Shaping a minibinder against a Bacillota nucleoside kinase

The starting design is a 66-residue minibinder that lays two helices against a nucleoside kinase from Bacillota. All structures and binding outcomes here are computed from modeled complexes, not measured.

Target, possibly one domain of the kinase: MTPTRKQQLFLISGASCVGKSTLCEELFHRETAYIVLESDLIWREVYDTPEDNYRAFRQVWMRICSNVSQIGLPVVLCGCAIPEQFEALPERALFTETHYLAAVCNDAEMRRRICEGRGVTDEKWIRSSLDFNRWLRENAGQTTPKITLLDTTSLTPQQAAVLADRWITERLKP

Starting binder: LKRGYSKAQLRRFYERRREVLELIIEMLEEFAAEARAAGDDEEADRLEELAAHAKELYRRHDEEYQ

Co-folded model of the target and the binder:
Amino acid sequence: MTPTRKQQLFLISGASCVGKSTLCEELFHRETAYIVLESDLIWREVYDTPEDNYRAFRQVWMRICSNVSQIGLPVVLCGCAIPEQFEALPERALFTETHYLAAVCNDAEMRRRICEGRGVTDEKWIRSSLDFNRWLRENAGQTTPKITLLDTTSLTPQQAAVLADRWITERLKP
Amino acid sequence: LKRGYSKAQLRRFYERRREVLELIIEMLEEFAAEARAAGDDEEADRLEELAAHAKELYRRHDEEYQ
């Protein structure tokens, strides 16, 4: 028996087009000692509150993750999340530790991926994605807790999943 | 199909996703019941909508697997 079990939440974020969804799917498919959840899985517009950064939806997900962790396995939540959005929520108290990783890619590759996808995408969405990717790259070392960056520019989804798994398992050690 | 995955591995991935959805549905129903009992009918309605969506995803997931 573990007399004191950590209640850890691992959050994997990233802008659109950086490979976050593919990374998370690969991680979900691995046979791991943690449970992978994707926040967009159950998204409904009744929780569309961009003016407060989707606070109610984030709160529901923290409650889900806390309950899932009761079975004794750590939880990985894949979704757009930075410390500012989570650390001040009342539900933050449900966890002993929160760990943040963000998938990013370099500016040239981001522009290339967005350009290849133009013709069907909203200009506001494109700009928001670029800005978030840059913000992550420039500010991850200054958040509390800090965000670990995973550069996906030259990685396959499988390679990214190996690195993310290592990041998680290194933090599961006492 | 990702290269290197056997049919048995793909079946396990499929079942694992089903198990996750089952768990989420149960929790959302419990959260909705708690909100309803506390008189927060608006939050209960939102949580019930999430639960209904998760049940539909579960049903569609079964159909696609078959």

The binder's first helix runs from the target's F28 and H29 to its I64, N67 and V68, making salt bridges near both ends. The second covers the target's L41, I42 and a loop carrying R44, V46 and Y47. Mutations always refer to the binder. Each variant is built on and compared with the reference, the best design so far.

Does R17K+L28R leave predicted binding better or worse?

Result: Far worse. The variant cannot be placed on the target with confidence. Binder L28 originally sits at the edge of the target's greasy I42, V60 and I64, where a charge would plausibly be unwelcome, but the R17 salt bridge to target E25 is also at stake.

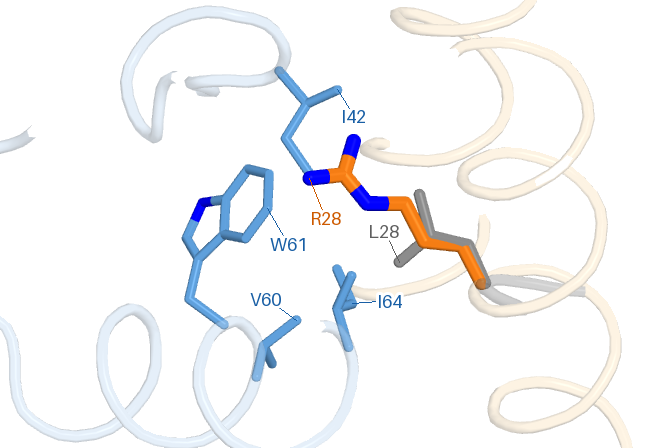
L28R near target I42, V60, W61 and I64, with the variant laid onto the earlier pose; in close-ups the old side chain is gray, the new one orange and target residues blue. Here and below, any dashes link polar atoms that lie close in one sampled model; the text goes by what most predictions agree on, which may be fewer bonds.

True or false: R16Q+E49F costs some predicted binding?

Result: True. Binder R16 hydrogen-bonds to target T32 and the backbone of R30 and Y34, whereas the shorter glutamine finds no lasting partner. F49 still meets target V46 but cannot form the glutamate's salt bridge to R44. Either loss could matter.

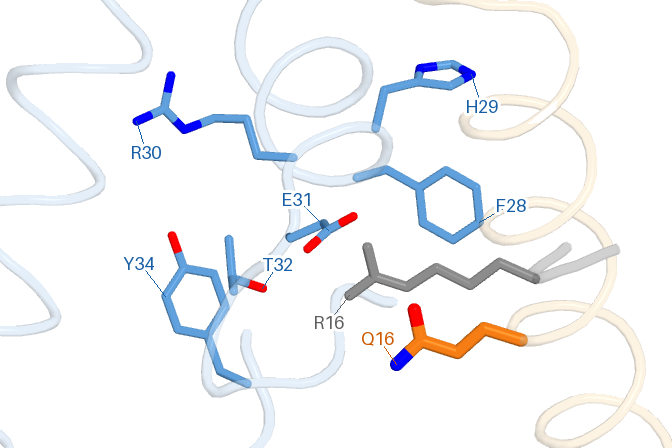
R16Q beside target R30, T32 and Y34.

What is the modeled outcome of R17Y?

Result: No meaningful shift, so the reference stands. Tyrosine gives up the salt bridge to target E25, keeps F28 and adds L41. Nonpolar contact seems to compensate for the lost charge pair.

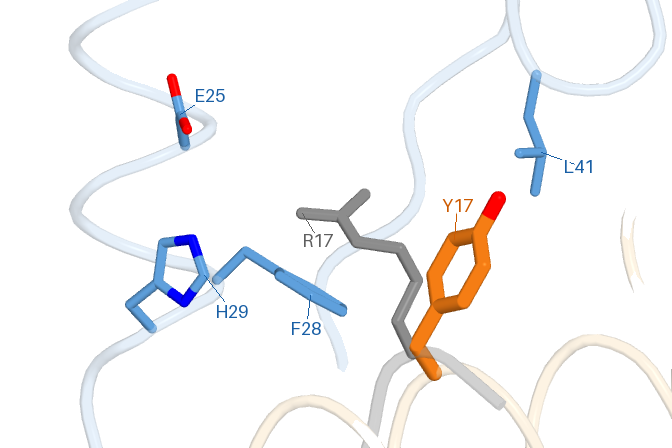
R17Y among target E25, F28, H29 and L41.

Would R17K+E49Q be expected to tighten or loosen the grip?

Result: Loosen it. Lysine stays against target F28 but misses E25, and neutral glutamine loses the bridge to target R44. Binder L50 and H53 also leave R44, suggesting that E49 helps hold that side chain in place.

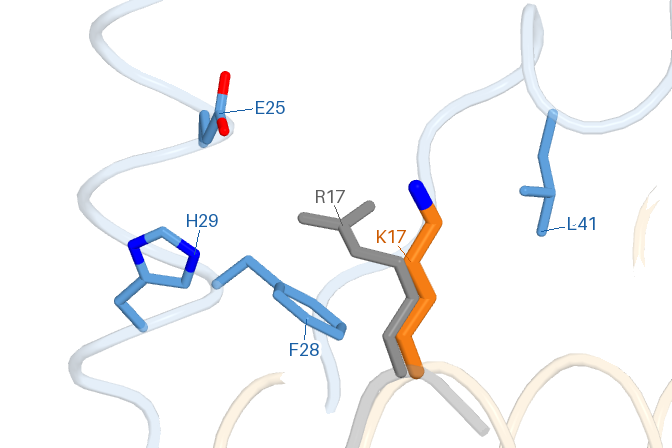
R17K with target E25 and F28.

Is K2M+L21M+E34Q+E43A favorable or unfavorable for predicted binding?

Result: Unfavorable. Binder position 2 stays clear of the target, and M21 meets target L41 as leucine does. The polar changes are likelier culprits: Q34 reduces a salt bridge with target R63 to a hydrogen bond, and A43 cannot hydrogen-bond to target Y47.

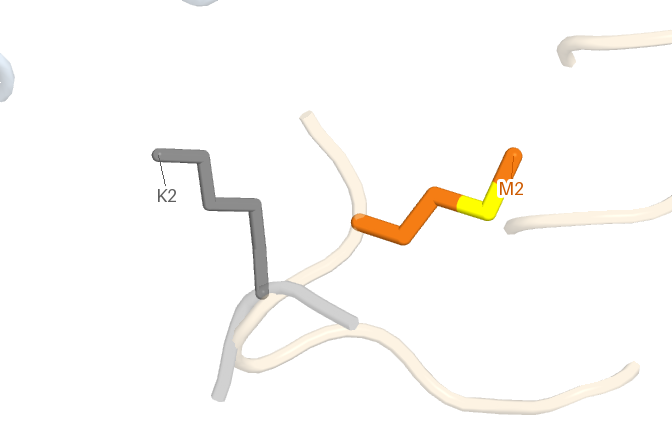
K2M, with the old binder laid onto the new pose and no target residue close enough to draw.

Is K2P+F13N+R17Y+A52E likely to gain or lose affinity?

Result: It is predicted to gain, and becomes the reference. Binder P2 meets target H29, N13 trades phenylalanine's contact with H29 for a hydrogen bond to the F28 backbone, and E52 makes no lasting contact. Y17 now lies against the target's F28, I35 and V36, hydrogen-bonding to the V36 backbone. Since R17Y alone is neutral, its companions may help it settle along this strand.

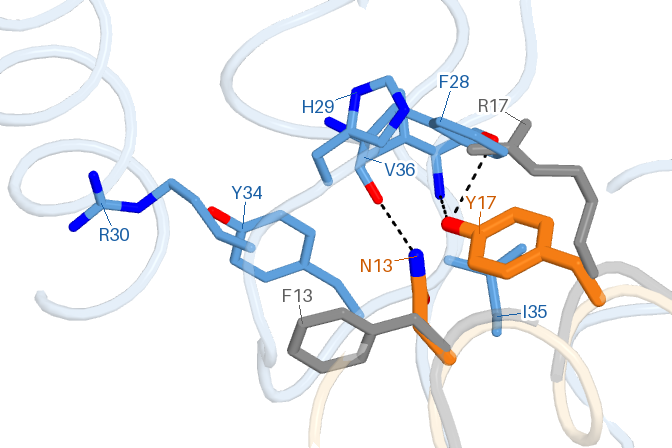
R17Y and F13N near target F28, I35 and V36, with the old binder laid onto the new pose.

Does R3M+E49L make modeled binding better or worse?

Result: Worse. Neither residue at binder position 3 engages the target. E49 lies against target R44 and V46, while leucine only grazes V46, probably a poor exchange beside a positive charge.

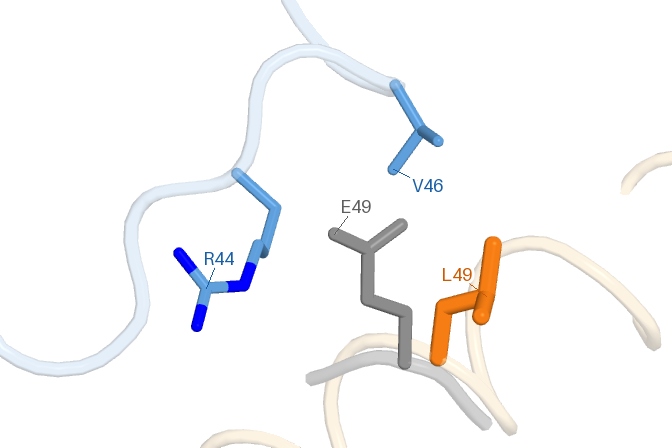
E49L next to target R44 and V46.

True or false: Y5W+H53F weakens predicted binding?

Result: False; it gains binding and is the new reference. Binder W5 retains tyrosine's contacts with target H29 and R30. F53 stays against target I42 and R44 but drops histidine's hydrogen bond to the L41 backbone. More hydrophobic rings may suit these surfaces, though neither mutation can be credited alone.

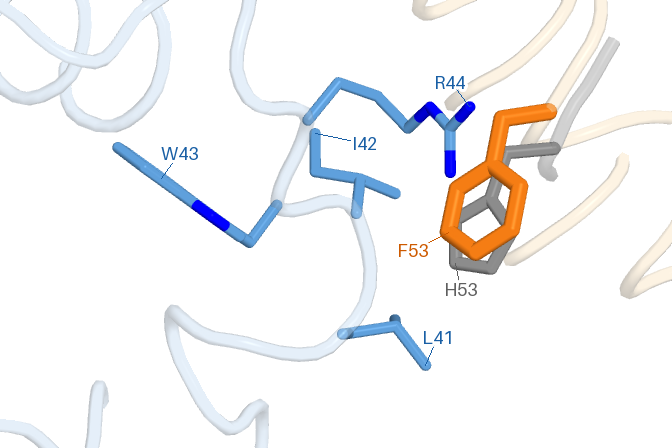
H53F beside target L41, I42, W43 and R44.

What does E49M do to computed binding?

Result: It reduces it. Methionine keeps the contact with target V46 but loses R44, salt bridge included. This lone mutation is the clearest evidence that the position benefits from a negative charge.

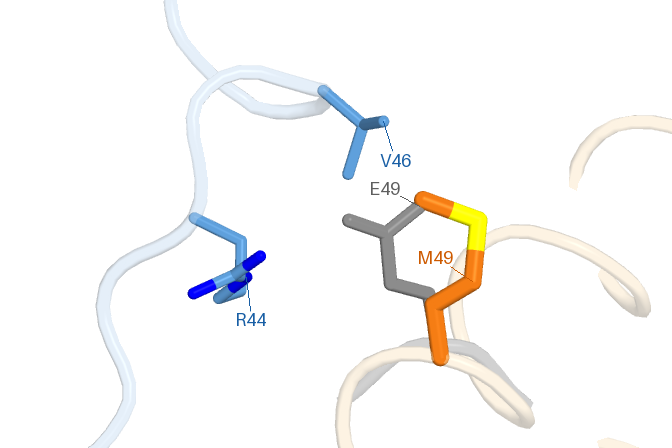
E49M with target R44 and V46.

Would R46Y tighten or loosen the modeled grip?

Result: Loosen it greatly. Binder R46 lies along target V46 and Y47, while tyrosine keeps only V46. Binder L47 also loses target V60, and binder E49 loses V46. A rigid ring apparently cannot follow this loop as flexible arginine does.

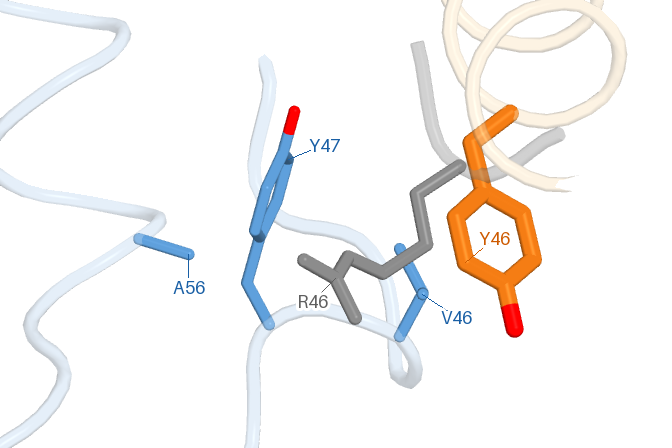
R46Y near target V46, Y47 and A56.

Is P2S+W5Y+Y17R+F31W predicted to be favorable or unfavorable?

Result: Unfavorable. Binder S2 leaves target H29, and R17 loses tyrosine's hold on target I35 and the V36 backbone. Y5 adds a hydrogen bond to target E26 and W31 spreads onto I64 and N67, but binder E34 loses its bridge to target R63. The losses seem to outweigh the additions.

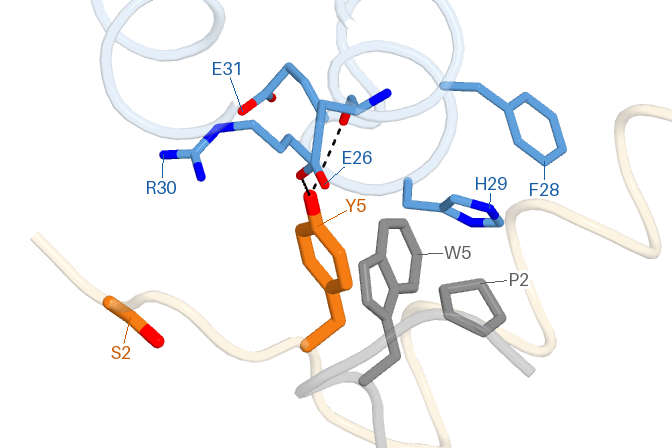
W5Y and P2S near target E26, H29 and R30.

Is M27S expected to gain or lose affinity?

Result: A gain is predicted, and it becomes the reference. Methionine rests on target I64 and N67, whereas serine hydrogen-bonds to N67. Binder L28 and F31 now reach target I64, and L23 reaches V68. The small side chain probably lets its hydrophobic neighbors close in.

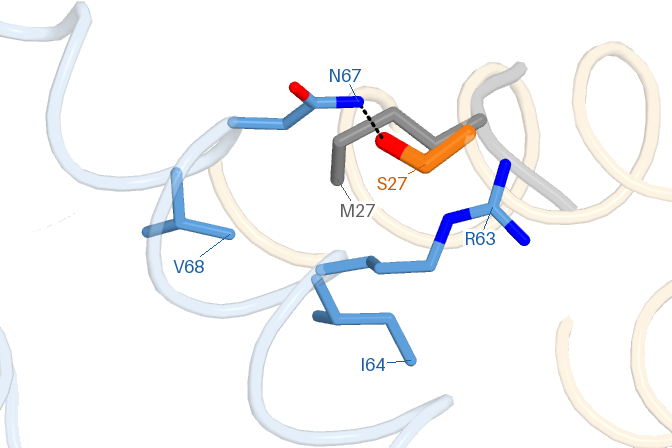
M27S among target R63, I64, N67 and V68.

Does N13H+L47F+E49Q+A54M leave computed binding better or worse?

Result: Worse. Binder H13 preserves the bond to the target's F28 backbone, F47 adds target Y47, and M54 reaches target L41. However, Q49 loses the R44 salt bridge, and binder F53 and L57 lose target I42 and L41 respectively. The added bulk may displace existing contacts.

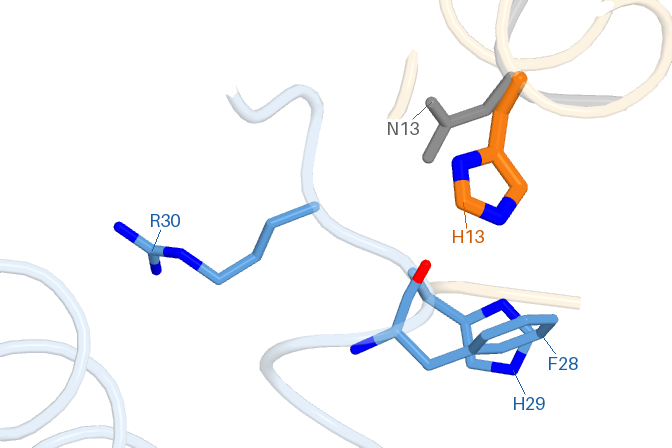
N13H beside target F28, H29 and R30.

True or false: F31E+E43M sacrifices predicted binding?

Result: True, and by a large margin. Binder E31 forms a salt bridge with target R63, but E34 loses its own, and phenylalanine's contact with target I64 disappears. M43 cannot keep the hydrogen bond to target Y47. The new charge pair seems merely to replace an old one.

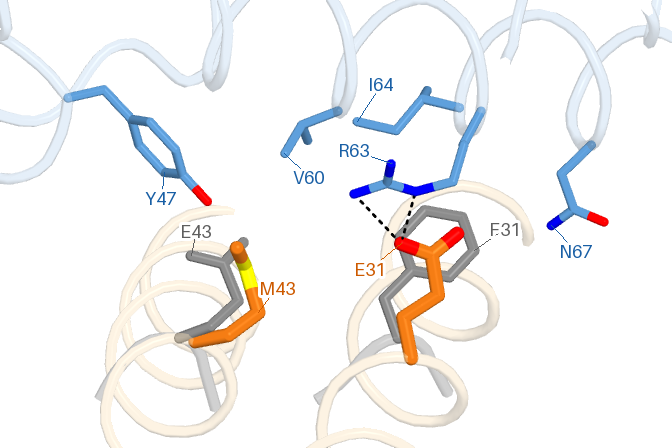
F31E and E43M with target Y47, R63 and I64.

What is the predicted effect of V20A+L50Y on binding?

Result: A reduction. Binder V20 nestles among target I35, L37 and V68, a patch alanine looks too short to fill. Y50 gains target V46 and a hydrogen bond to the I42 backbone, but gives up leucine's contact with R44.

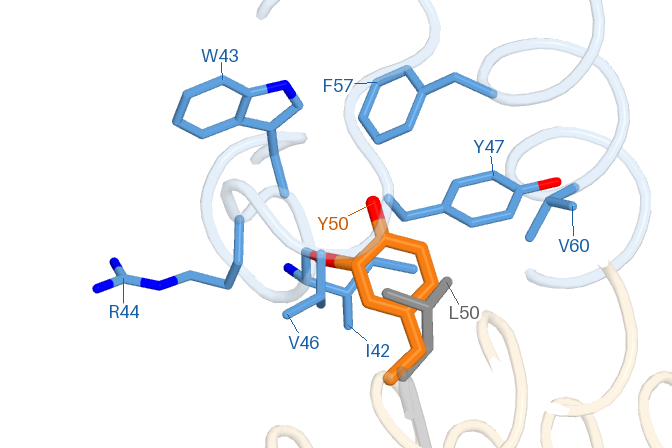
L50Y amid target I42, R44, V46 and Y47.

Would Q9F+E19F+E49Q+F53M tighten or loosen the predicted grip?

Result: Loosen it sharply. The new binder rings find little: F9 only brushes target F28, and F19 loses the glutamate's contact with I71. Q49 drops the bridge to target R44, and M53 slips off I42 and R44. Weakening this loop's support twice over may explain much of the fall.

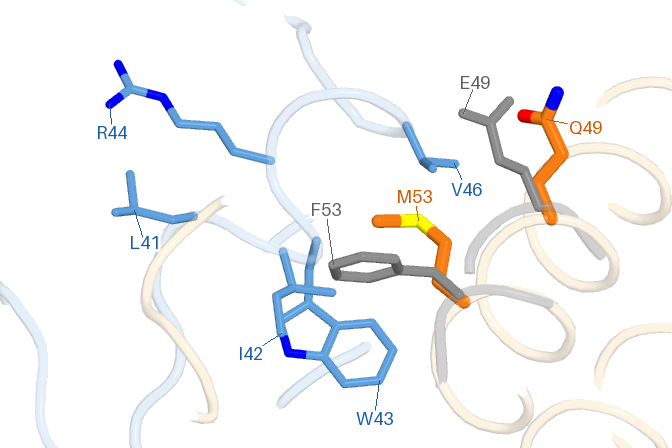
F53M and E49Q near target I42, R44 and V46.

Is L50Y by itself favorable or unfavorable in the model?

Result: Unfavorable. Tyrosine reaches further, adding target W43, V46 and V60 and a hydrogen bond to W61. Yet it leaves target R44, and binder E49 loses its salt bridge there. Leucine's fit appears to matter more than extra reach.

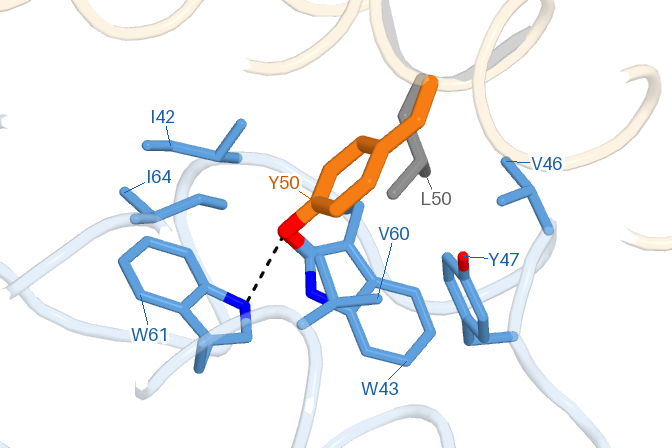
L50Y among target I42, W43, Y47, V60 and W61.

Is N13F+V20A likely to gain or lose affinity?

Result: A loss is predicted. Binder F13 rests on target F28 and H29 without asparagine's backbone bond, and A20 largely vacates the patch valine fills. Binder Y17 swaps target I35 and V36 for L41, supporting the idea that its neighbors position it.

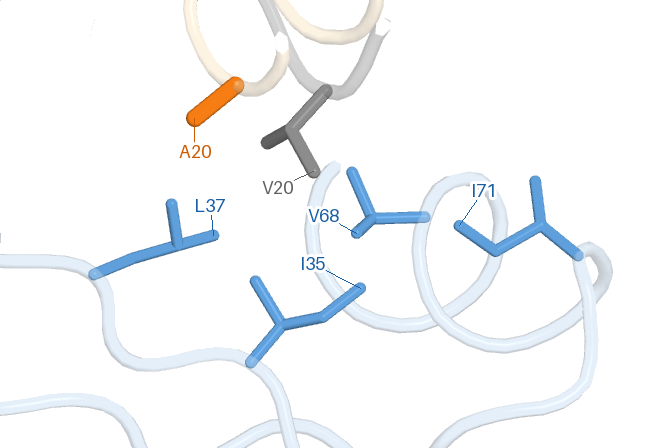
V20A facing target I35, L37, V68 and I71.

The best design overall carries K2P+Y5W+F13N+R17Y+M27S+A52E+H53F. It is predicted to bind far better than the start, with a confidently modeled interface.

Final binder: LPRGWSKAQLRRNYERYREVLELIIESLEEFAAEARAAGDDEEADRLEELAEFAKELYRRHDEEYQ

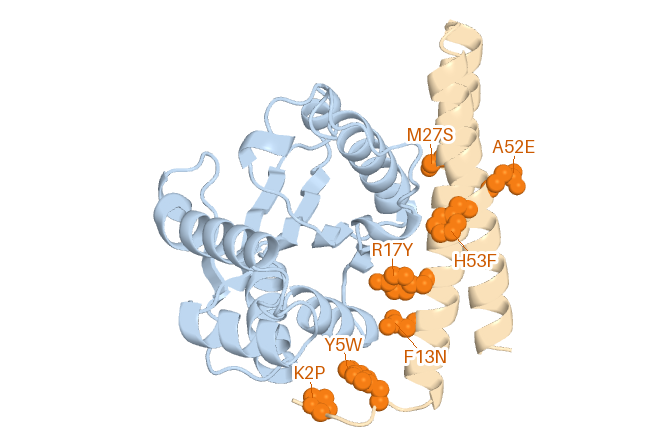
The final complex, with the target pale blue, the binder pale orange and side chains that differ from the start as orange spheres.

On the binder's first helix, the predictions favor N13, R16 and Y17, which hydrogen-bond to the target backbone between F28 and V36. Nonpolar V20, L23, I24, L28 and F31 cover the target's I35, L37, I64 and V68. Position 27 does better small and polar, facing target N67, and acidic E34 pairs with target R63.

On the second helix, they favor acidic E49 against target R44, E43 bonded to target Y47, and flexible R46 along the target's loop. Hydrophobic L50 and F53 cover target I42, while L47 and L57 meet V60 and L41. They argue against removing the charge at binder position 49 or putting tyrosine at 46 or 50. On less direct evidence, from combined mutations, they also disfavor shrinking V20 or placing a charge at binder position 28 or 31.